An arginine on a strand of the target, an ester cyclase from Actinomycetes, stands out at this binding site: the starting antibody Fv meets it with two aromatic rings and an aspartate.

Target sequence: MGASDLSDRYRTYISRCNARRFDELREFVAPDVVASETAEGIDNYIAGIEAVVTGFADYRWDLQHLLVDGTWIAARLLGSGTHTGPFRGIAATGRAVRVQELAMYRTEGGMITRCWGDLGATLRDELVSGDGSRGRSTLRG

Starting Fv: VH: QVQLVQSGAEVKKPGASVKVSCKAFGYTFTGALLHWVRQAPGQGLEWVGWILDSEGKTNYAQKFQGRVTMTRDTSISTAYMELSRLRSDDTAVYYCARIRTGWSDEDIWGQGTMVTVSS VL: DIQMTQSPSSVSASVGDRVTIACRASESIDDFLNWYQQRPGKAPQLLIYAADNLQSGVPSRFSGSGSGTDFTLTINSLQPEDFATYYCQQDKMGRLTFGGGTKLEIK

Predicted complex (target, then binder):
Amino acid sequence: MGASDLSDRYRTYISRCNARRFDELREFVAPDVVASETAEGIDNYIAGIEAVVTGFADYRWDLQHLLVDGTWIAARLLGSGTHTGPFRGIAATGRAVRVQELAMYRTEGGMITRCWGDLGATLRDELVSGDGSRGRSTLRG
Amino acid sequence: QVQLVQSGAEVKKPGASVKVSCKAFGYTFTGALLHWVRQAPGQGLEWVGWILDSEGKTNYAQKFQGRVTMTRDTSISTAYMELSRLRSDDTAVYYCARIRTGWSDEDIWGQGTMVTVSS
Amino acid sequence: DIQMTQSPSSVSASVGDRVTIACRASESIDDFLNWYQQRPGKAPQLLIYAADNLQSGVPSRFSGSGSGTDFTLTINSLQPEDFATYYCQQDKMGRLTFGGGTKLEIK
């Protein structure tokens, strides 16, 4: 798979997320995918993405930078949404969020097999830090 | 290319109800907040509430709670705001809007619907 | 709900002037502050988002500044088409609130 092909595939993958066409992610993500925030397997991977949209129904992934080197993908995304539903134990607050996501992916045959990202943790931290307090702590521990 | 088109002006008597429609063109109802904002003649902008276009979940301003109902029909990409037990101070232009909330989202307002409540 | 206080309520100025409009939030809204322009008989149009970002198509004579509770809209070199009412609006909470408006009259 060439670098331009992998780049085009990743842009399409993000487009599917924004369109909520989650079943179509199976065209881009391996059945046995391992991700940092979900249990192994494509079903758990998709459920993790669905959880973001459940919590933030208007959530949008805005791809800013995309680097491809061999089978590796590195992406910087800007995300935004409104906390309209439950997310990681937090009931809807109505808060707007604007976050940066840095994600790294390993691919095999054009399919994502590994994902390193912490979007869920970032969104939860944003909700907790904004609950009447100012400034986001970079270390909550 | 994204557009919100509202229903025409309405004249109502006190105690009646009004239902204003807002049809979206150029996108489908897959997850955006659609806001309703009103403006009485010579007055400022007042938020009425929002509806989540994909799920129909709503959030209303306190002063309208119990009198406003927001709904949508995803099959025709149309949202509705119904205001009941009208009184003369409900006379206003009512706007639907998709308000910019992100890095690349558009800010889009309908043309407004004049609702006049008079005895 | 977050109250937005806008001043002045009106201002009269000449073409070429610099005009500033102030907006204060009742609690910190970080940079979740928008500025709208509304011409008579028209829907509001977004000028500035996230306190200081110019919306696409807005002339560079408009600028925004501030964070937390105190925000300013500045119009440099006022033009005849700038006759309008200006509103600040917070979107830190999905329950939106607007300032009371500032009517700009051209002398």
């Amino acid at each position: 798979m060439g670098a331009s092909d992998l780049s085009d595939r990743y842009r399409t993958y993000i487009s599917r997320c924004n369109a909520r066409r989650f079943d179509e992610l199976r065209e881009f993500v391996a059945p046995d995918v391992v991700a940092s925030e979900t249990a192994e397997g494509i079903d758990n991977y998709i459920a993790g993405i669905e959880a973001v949209v459940t919590g933030f129904a208007d959530y949008r992934w805005d791809l800013q930078h995309l680097l491809v080197d061999g089978t590796w993908i590195a992406a910087r995304l800007l995300g935004s949404g409104t906390h309209t539903g439950p997310f990681r134990g937090i009931a809807a607050t109505g808060r707007a969020v604007r976050v940066q996501e840095l994600a790294m992916y390993r691919t095999e045959g054009g399919m994502i097999t590994r994902c390193w990202g912490d979007l869920g943790a970032t969104l939860r931290d944003e909700l907790v830090s904004g609950d009447g307090s100012r400034g986001r702590s970079t270390l909550r521990g | 290319q994204v557009q919100l088109v509202q229903s025409g002006a309405e004249v109502k008597k006190p105690g009646a109800s009004v239902k204003v429609s807002c049809k979206a063109f150029g996108y489908t109802f897959t997850g955006a907040l659609l806001h309703w904002v009103r403006q009485a003649p010579g007055q400022g902008l007042e938020w009425v509430g929002w509806i989540l276009d994909s799920e129909g979940k709503t959030n209303y301003a306190q002063k309208f709670q119990g009198r406003v109902t927001m709904t949508r029909d995803t099959s025709i990409s149309t949202a509705y705001m119904e205001l009941s037990r009208l009184r003369s101070d409900d006379t206003a232009v009512y706007y639907c809007a998709r308000i910019r909330t992100g890095w690349s989202d558009e800010d889009i307002w309908g043309q407004g619907t004049m609702v006049t409540v008079s005895s | 709900d977050i109250q937005m206080t806008q001043s002045p309520s009106s201002v009269s100025a000449s073409v070429g002037d610099r005009v500033t409009i102030a907006c204060r939030a009742s609690e910190s809204i970080d940079d979740f502050l928008n500025w709208y322009q509304q011409r008579p008989g028209k829907a509001p149009q977004l000028l500035i988002y996230a306190a200081d970002n110019l919306q696409s198509g807005v002339p560079s004579r408009f600028s925004g500044s501030g964070s937390g509770t105190d925000f300013t809209l500045t119009i440099n070199s006022l033009q005849p088409e700038d006759f309008a009412t200006y509103y600040c609006q917070q979107d830190k909470m999905g329950r939106l609130t607007f300032g009371g408006g500032t009517k700009l009259e051209i002398k």

That arginine is R98. Target residues carry no prefix, while H: and L: mark the antibody's heavy and light chains, each numbered sequentially. All structures and binding effects here are computed, and none has been measured. Each design is compared with the parent, meaning the best design so far.

## Design 1

What does L:F32D do in CDR-L1?

Result: It is expected to reduce affinity sharply. The phenylalanine rests against A96 and R98, whereas the aspartate variant has no reliable modelled pose. A negative charge near R98 apparently cannot replace the ring's broad nonpolar surface.

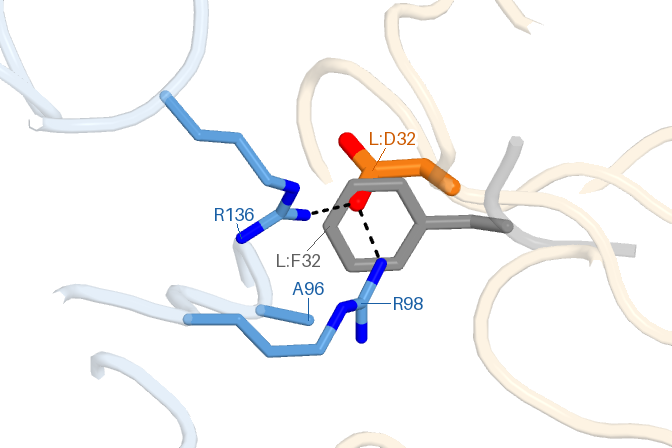
L:F32D near A96, R98 and R136, with the old side chain gray, the new one orange and target residues blue. Dashes in these pictures mark polar contacts in a single prediction; a bond that most other predictions lack is treated as absent in the text.

## Design 2

How does L:M93H fare in CDR-L3?

Result: It is predicted to be very damaging. Methionine lies along R95, but with histidine the antibody cannot be placed with confidence. A rigid, polar ring may follow the arginine less well than a flexible chain does.

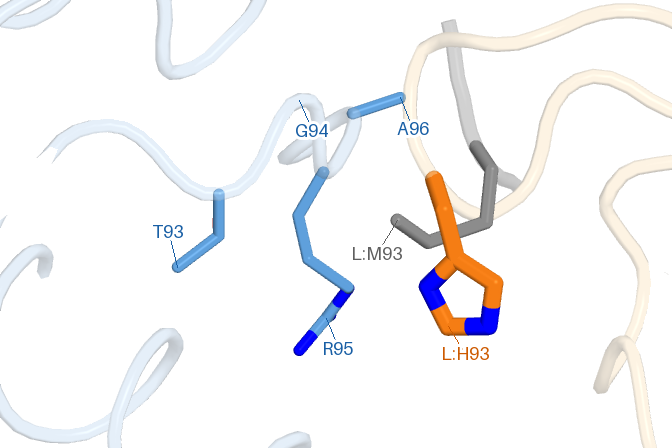
L:M93H laid onto the parent's pose, beside T93, G94, R95 and A96.

## Design 3

What follows from H:S104Y in CDR-H3?

Result: It is predicted to be tolerated, with no clear gain, so the parent stays. Serine grazes D62, while tyrosine leans on R60. The new contact may only repay the cost of accommodating the ring.

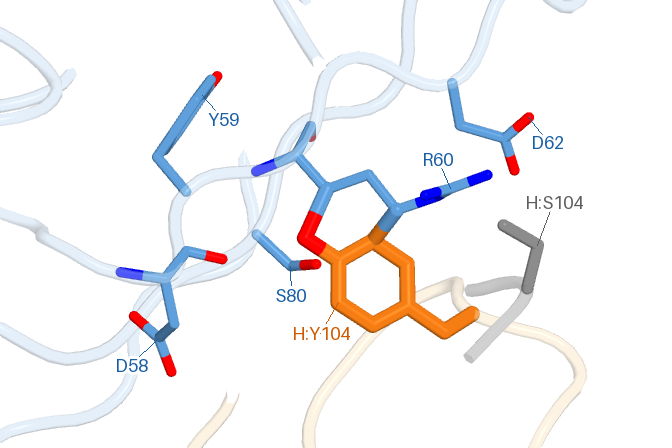
H:S104Y with D58, R60, D62 and S80.

## Design 4

How does H:L52F affect CDR-H2's grip?

Result: The modelled interaction gets much weaker. Leucine sits against A57, and phenylalanine leaves no dependable pose to inspect. The ring may be too bulky for this spot.

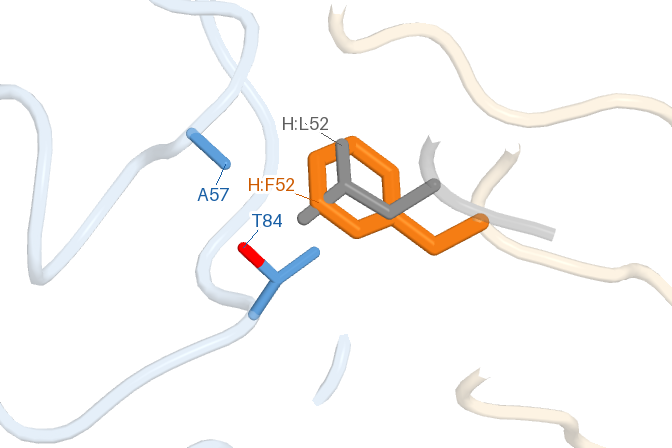
H:L52F beside A57 and T84.

## Design 5

What about H:L52I at the same position?

Result: It is expected to enhance affinity greatly, and this design becomes the parent. Isoleucine keeps the A57 contact and also reaches T84. In CDR-H1, the H:T30 backbone gains a hydrogen bond to R20, and H:G31 bonds backbone to backbone with D58. Branching closer to the main chain probably fits better and lets the neighbouring loop settle.

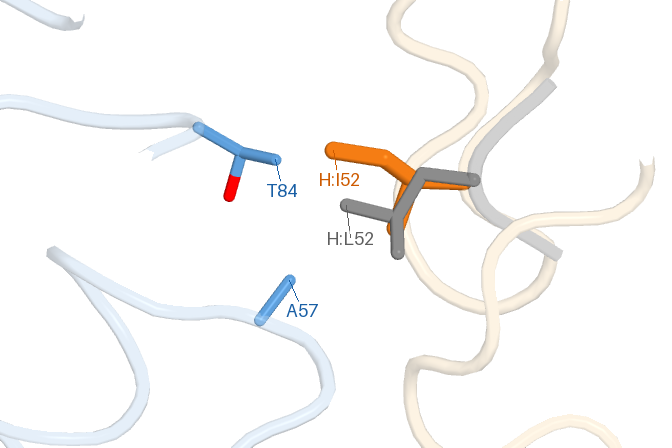
H:L52I beside A57 and T84.

## Design 6

What happens with H:G31D in CDR-H1?

Result: It is predicted to diminish binding severely. Glycine's backbone bond with D58 gives way to aspartate packing against R20, the pose shifts, and H:T30 loses its bond to R20. Even with a complementary charge, a side chain here seems to unseat the loop.

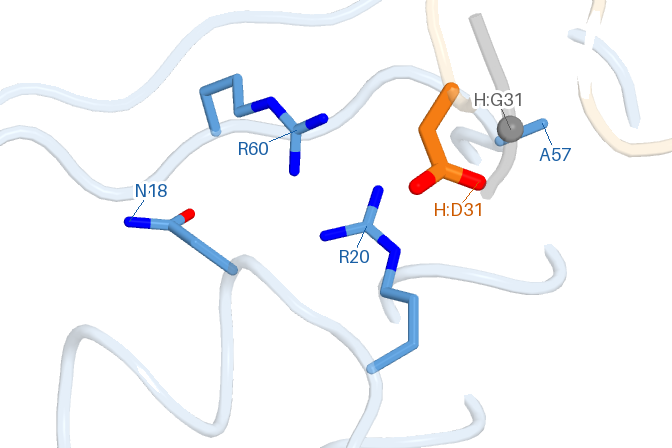
H:G31D among N18, R20, A57 and R60.

## Design 7

How does CDR-H3 respond to H:T101G?

Result: Predicted affinity is essentially unchanged, and threonine stays. It only brushes D58, whereas glycine's backbone hydrogen-bonds to S80. H:S104 also gains a hydrogen bond to D62, and H:D105 a salt bridge with R60. Greater loop flexibility may offset these additions.

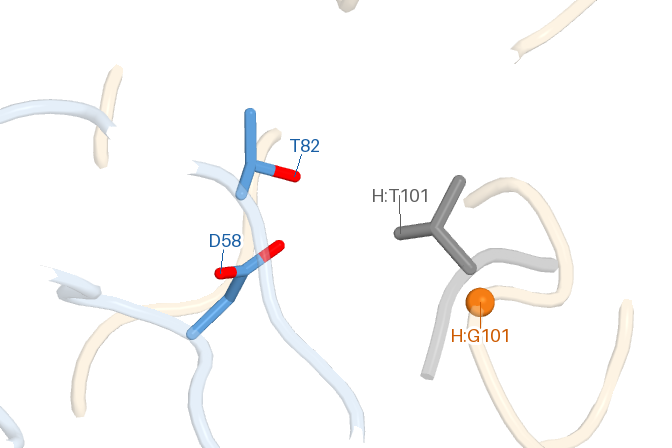
H:T101G with D58 and T82.

## Design 8

What does exchanging rings through L:F32H do?

Result: The modelled interaction gets far weaker. Histidine still contacts A96 and R98, while H:T101 gains a backbone bond to R98 and H:W103 meets S80. These contacts do not explain the loss, though the site may prefer a less polar ring.

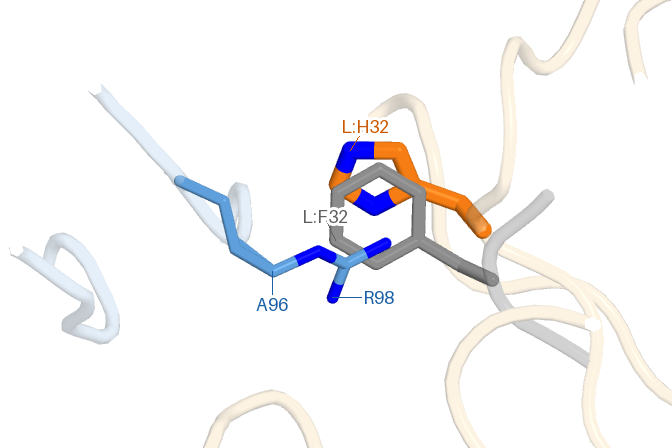
L:F32H against A96 and R98.

## Design 9

What is the effect of H:G102A in CDR-H3?

Result: A large drop in affinity is expected. Glycine skims S80, and alanine skims both S80 and R98, so the contacts offer little explanation. The loop may need a backbone shape that glycine adopts more easily.

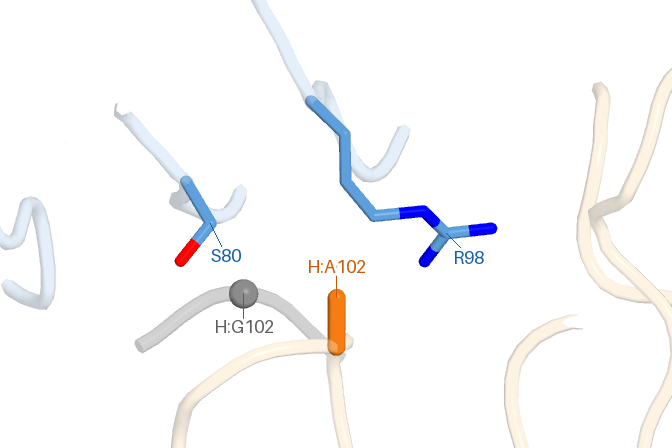
H:G102A near S80 and R98, with the parent laid onto the new pose.

## Design 10

How does shortening a side chain with L:M93A turn out?

Result: It is predicted to diminish binding. Methionine covers G94 and R95 in this parent, but alanine scarcely reaches G94. A new H:T101 backbone bond to R98 and an L:F32 contact with V97 apparently fail to compensate for the missing packing.

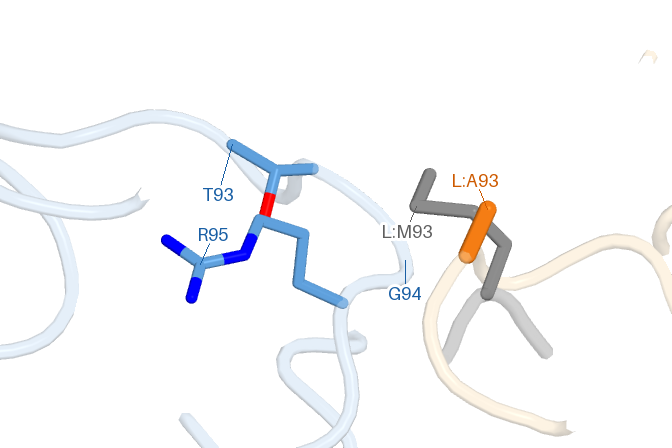
L:M93A beside T93, G94 and R95.

## Design 11

What comes of H:G31M, which adds an uncharged side chain?

Result: It is predicted to be highly damaging. Methionine lies against R20, but the backbone bond with D58 disappears, as does the bond from H:T30 to R20. Since aspartate behaves similarly, the likely problem is replacing glycine, whatever the charge.

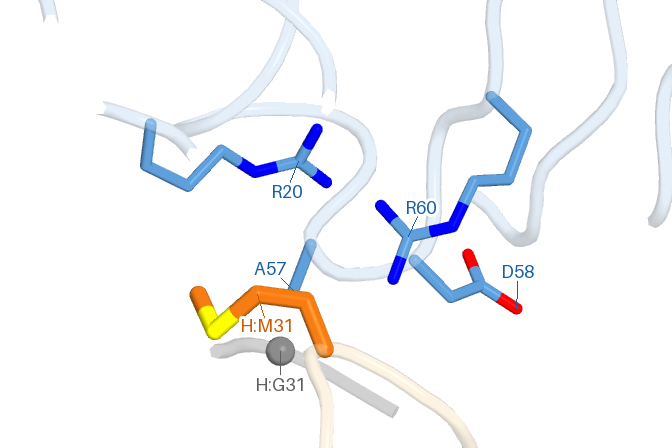
H:G31M among R20, A57, D58 and R60.

## Design 12

How does L:F32R compare with the parent?

Result: The modelled interaction gets weaker. Arginine preserves the packing with A96 and R98 but puts a positive charge beside the latter, and H:G31 loses its bond with D58. Repulsion may contribute, although all three replacements share the loss of a nonpolar ring.

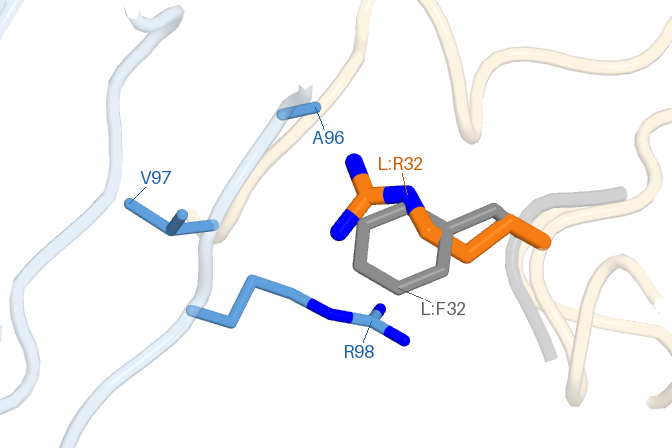
L:F32R with A96, V97 and R98.

## Design 13

What does H:T101L do in CDR-H3?

Result: It is predicted to boost binding, and this design becomes the parent. Where threonine hardly meets D58, leucine lies across S80, G81 and A96, and its backbone hydrogen-bonds to R98. Elsewhere, H:W103 reaches L139, L:F32 reaches V97, and L:N53 bonds to R140. Leucine plausibly fills space over the strands that threonine and glycine leave open.

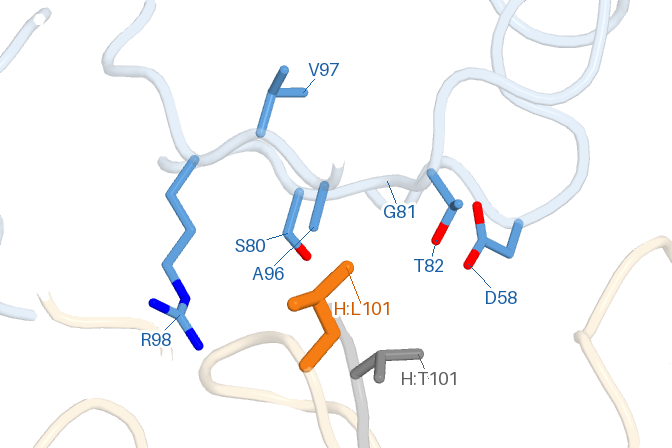
H:T101L with D58, S80, G81, A96 and R98.

## Design 14

What follows from L:A50Y in CDR-L2?

Result: It is expected to reduce affinity substantially. Tyrosine turns alanine's glancing contact with R98 into packing, but the H:L101 bond to R98, the H:T30 bond to R20 and the H:W103 contact with L139 all vanish. The ring probably crowds an already well-surrounded arginine.

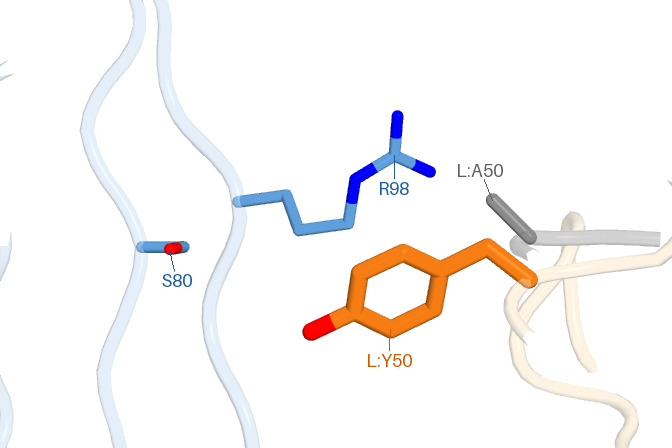
L:A50Y near S80 and R98.

## Design 15

How does L:N53D fare in the same loop?

Result: The modelled interaction stays about as strong, and the parent is kept. Asparagine hydrogen-bonds to R140, while aspartate makes no lasting target contact despite its opposite charge. That bond, near the end of the target chain, seems to matter little.

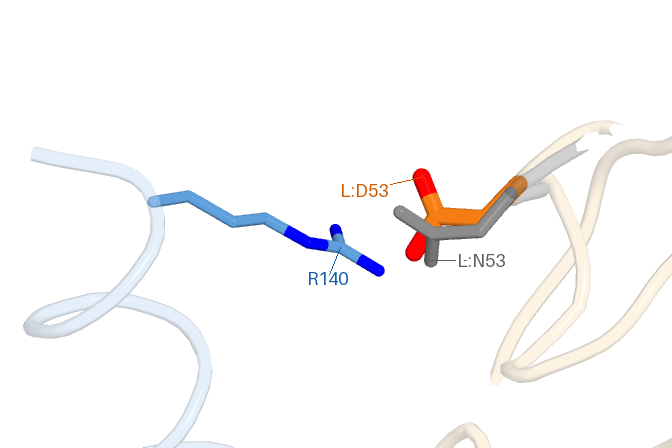
L:N53D beside R140.

## Design 16

What happens with L:K92Y in CDR-L3?

Result: Predicted binding diminishes steeply. Lysine sits near the like-charged R95 but bonds backbone to backbone with A96. Tyrosine lacks that bond and only grazes R95 and G130, and H:T30 loses its bond to R20. Disturbed backbone pairing may outweigh any relief of repulsion.

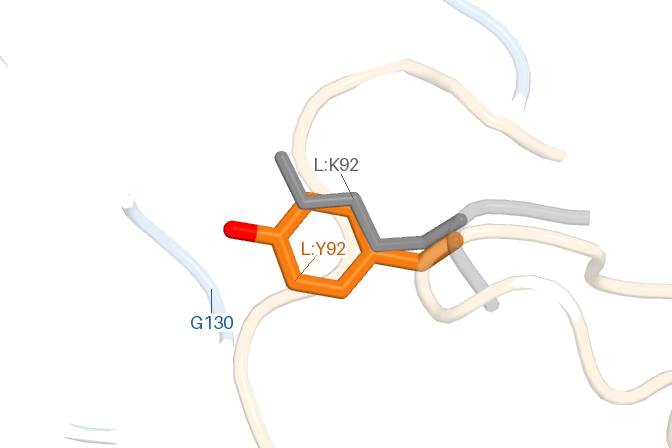
L:K92Y near G130, with the parent laid onto the new pose.

## Design 17

What is the effect of H:D53E in CDR-H2?

Result: It is predicted to be tolerated without benefit, so the parent stays. Neither acid holds a steady contact with the target. H:T30 loses its bond to R20 and H:L33 its contact with D58, suggesting that neither interaction is indispensable.

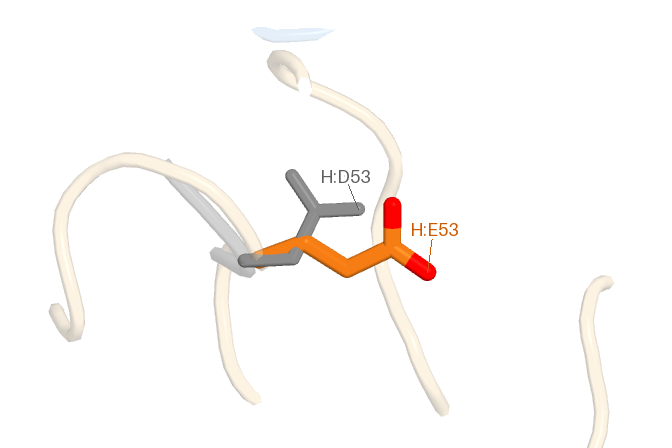
H:D53E, with no target residue close enough to draw.

## The best design and what the target favors

The best design carries H:L52I + H:T101L and is expected to bind far more strongly than the starting Fv, with a confidently modelled interface.

Final Fv: VH: QVQLVQSGAEVKKPGASVKVSCKAFGYTFTGALLHWVRQAPGQGLEWVGWIIDSEGKTNYAQKFQGRVTMTRDTSISTAYMELSRLRSDDTAVYYCARIRLGWSDEDIWGQGTMVTVSS VL: DIQMTQSPSSVSASVGDRVTIACRASESIDDFLNWYQQRPGKAPQLLIYAADNLQSGVPSRFSGSGSGTDFTLTINSLQPEDFATYYCQQDKMGRLTFGGGTKLEIK

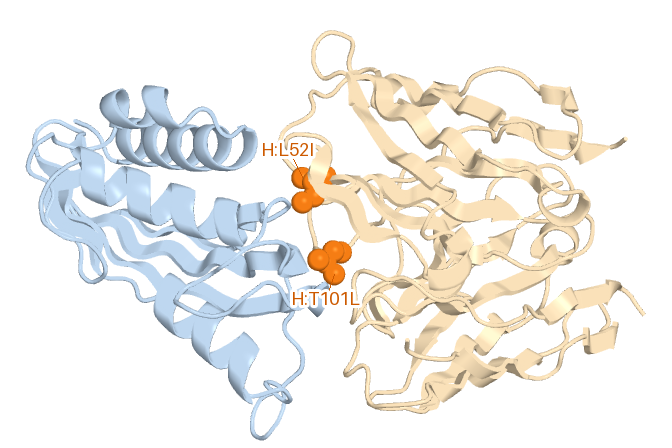
The whole complex, with the target pale blue, the antibody pale orange and the side chains of H:I52 and H:L101 as orange spheres.

The predictions favor nonpolar packing on the strands around R98. L:F32 covers A96 to R98, H:W103 contacts L78, R98 and L139, and H:L101 spans S80, G81 and A96, while L:D31 supplies a salt bridge to R98. Nearby, they favor a branched isoleucine at H:52 against A57 and T84, and a long, flexible methionine at L:93 along G94 and R95. H:L33, H:W50 and the salt bridges from H:D105 to R60 and L:D52 to R140 also take part, though these residues, like H:W103 and L:D31, are untested by substitution.

Backbone pairing appears to matter too, joining H:G31 to D58, L:K92 to A96, and L:G94 to the target's G94. The predictions favor keeping glycine at H:31 and H:102, avoiding polar or charged replacements for L:F32, and keeping bulky rings out of H:52, L:50, L:92 and L:93. They leave more latitude at H:53, H:104 and L:53, where the substitutions tried make little difference.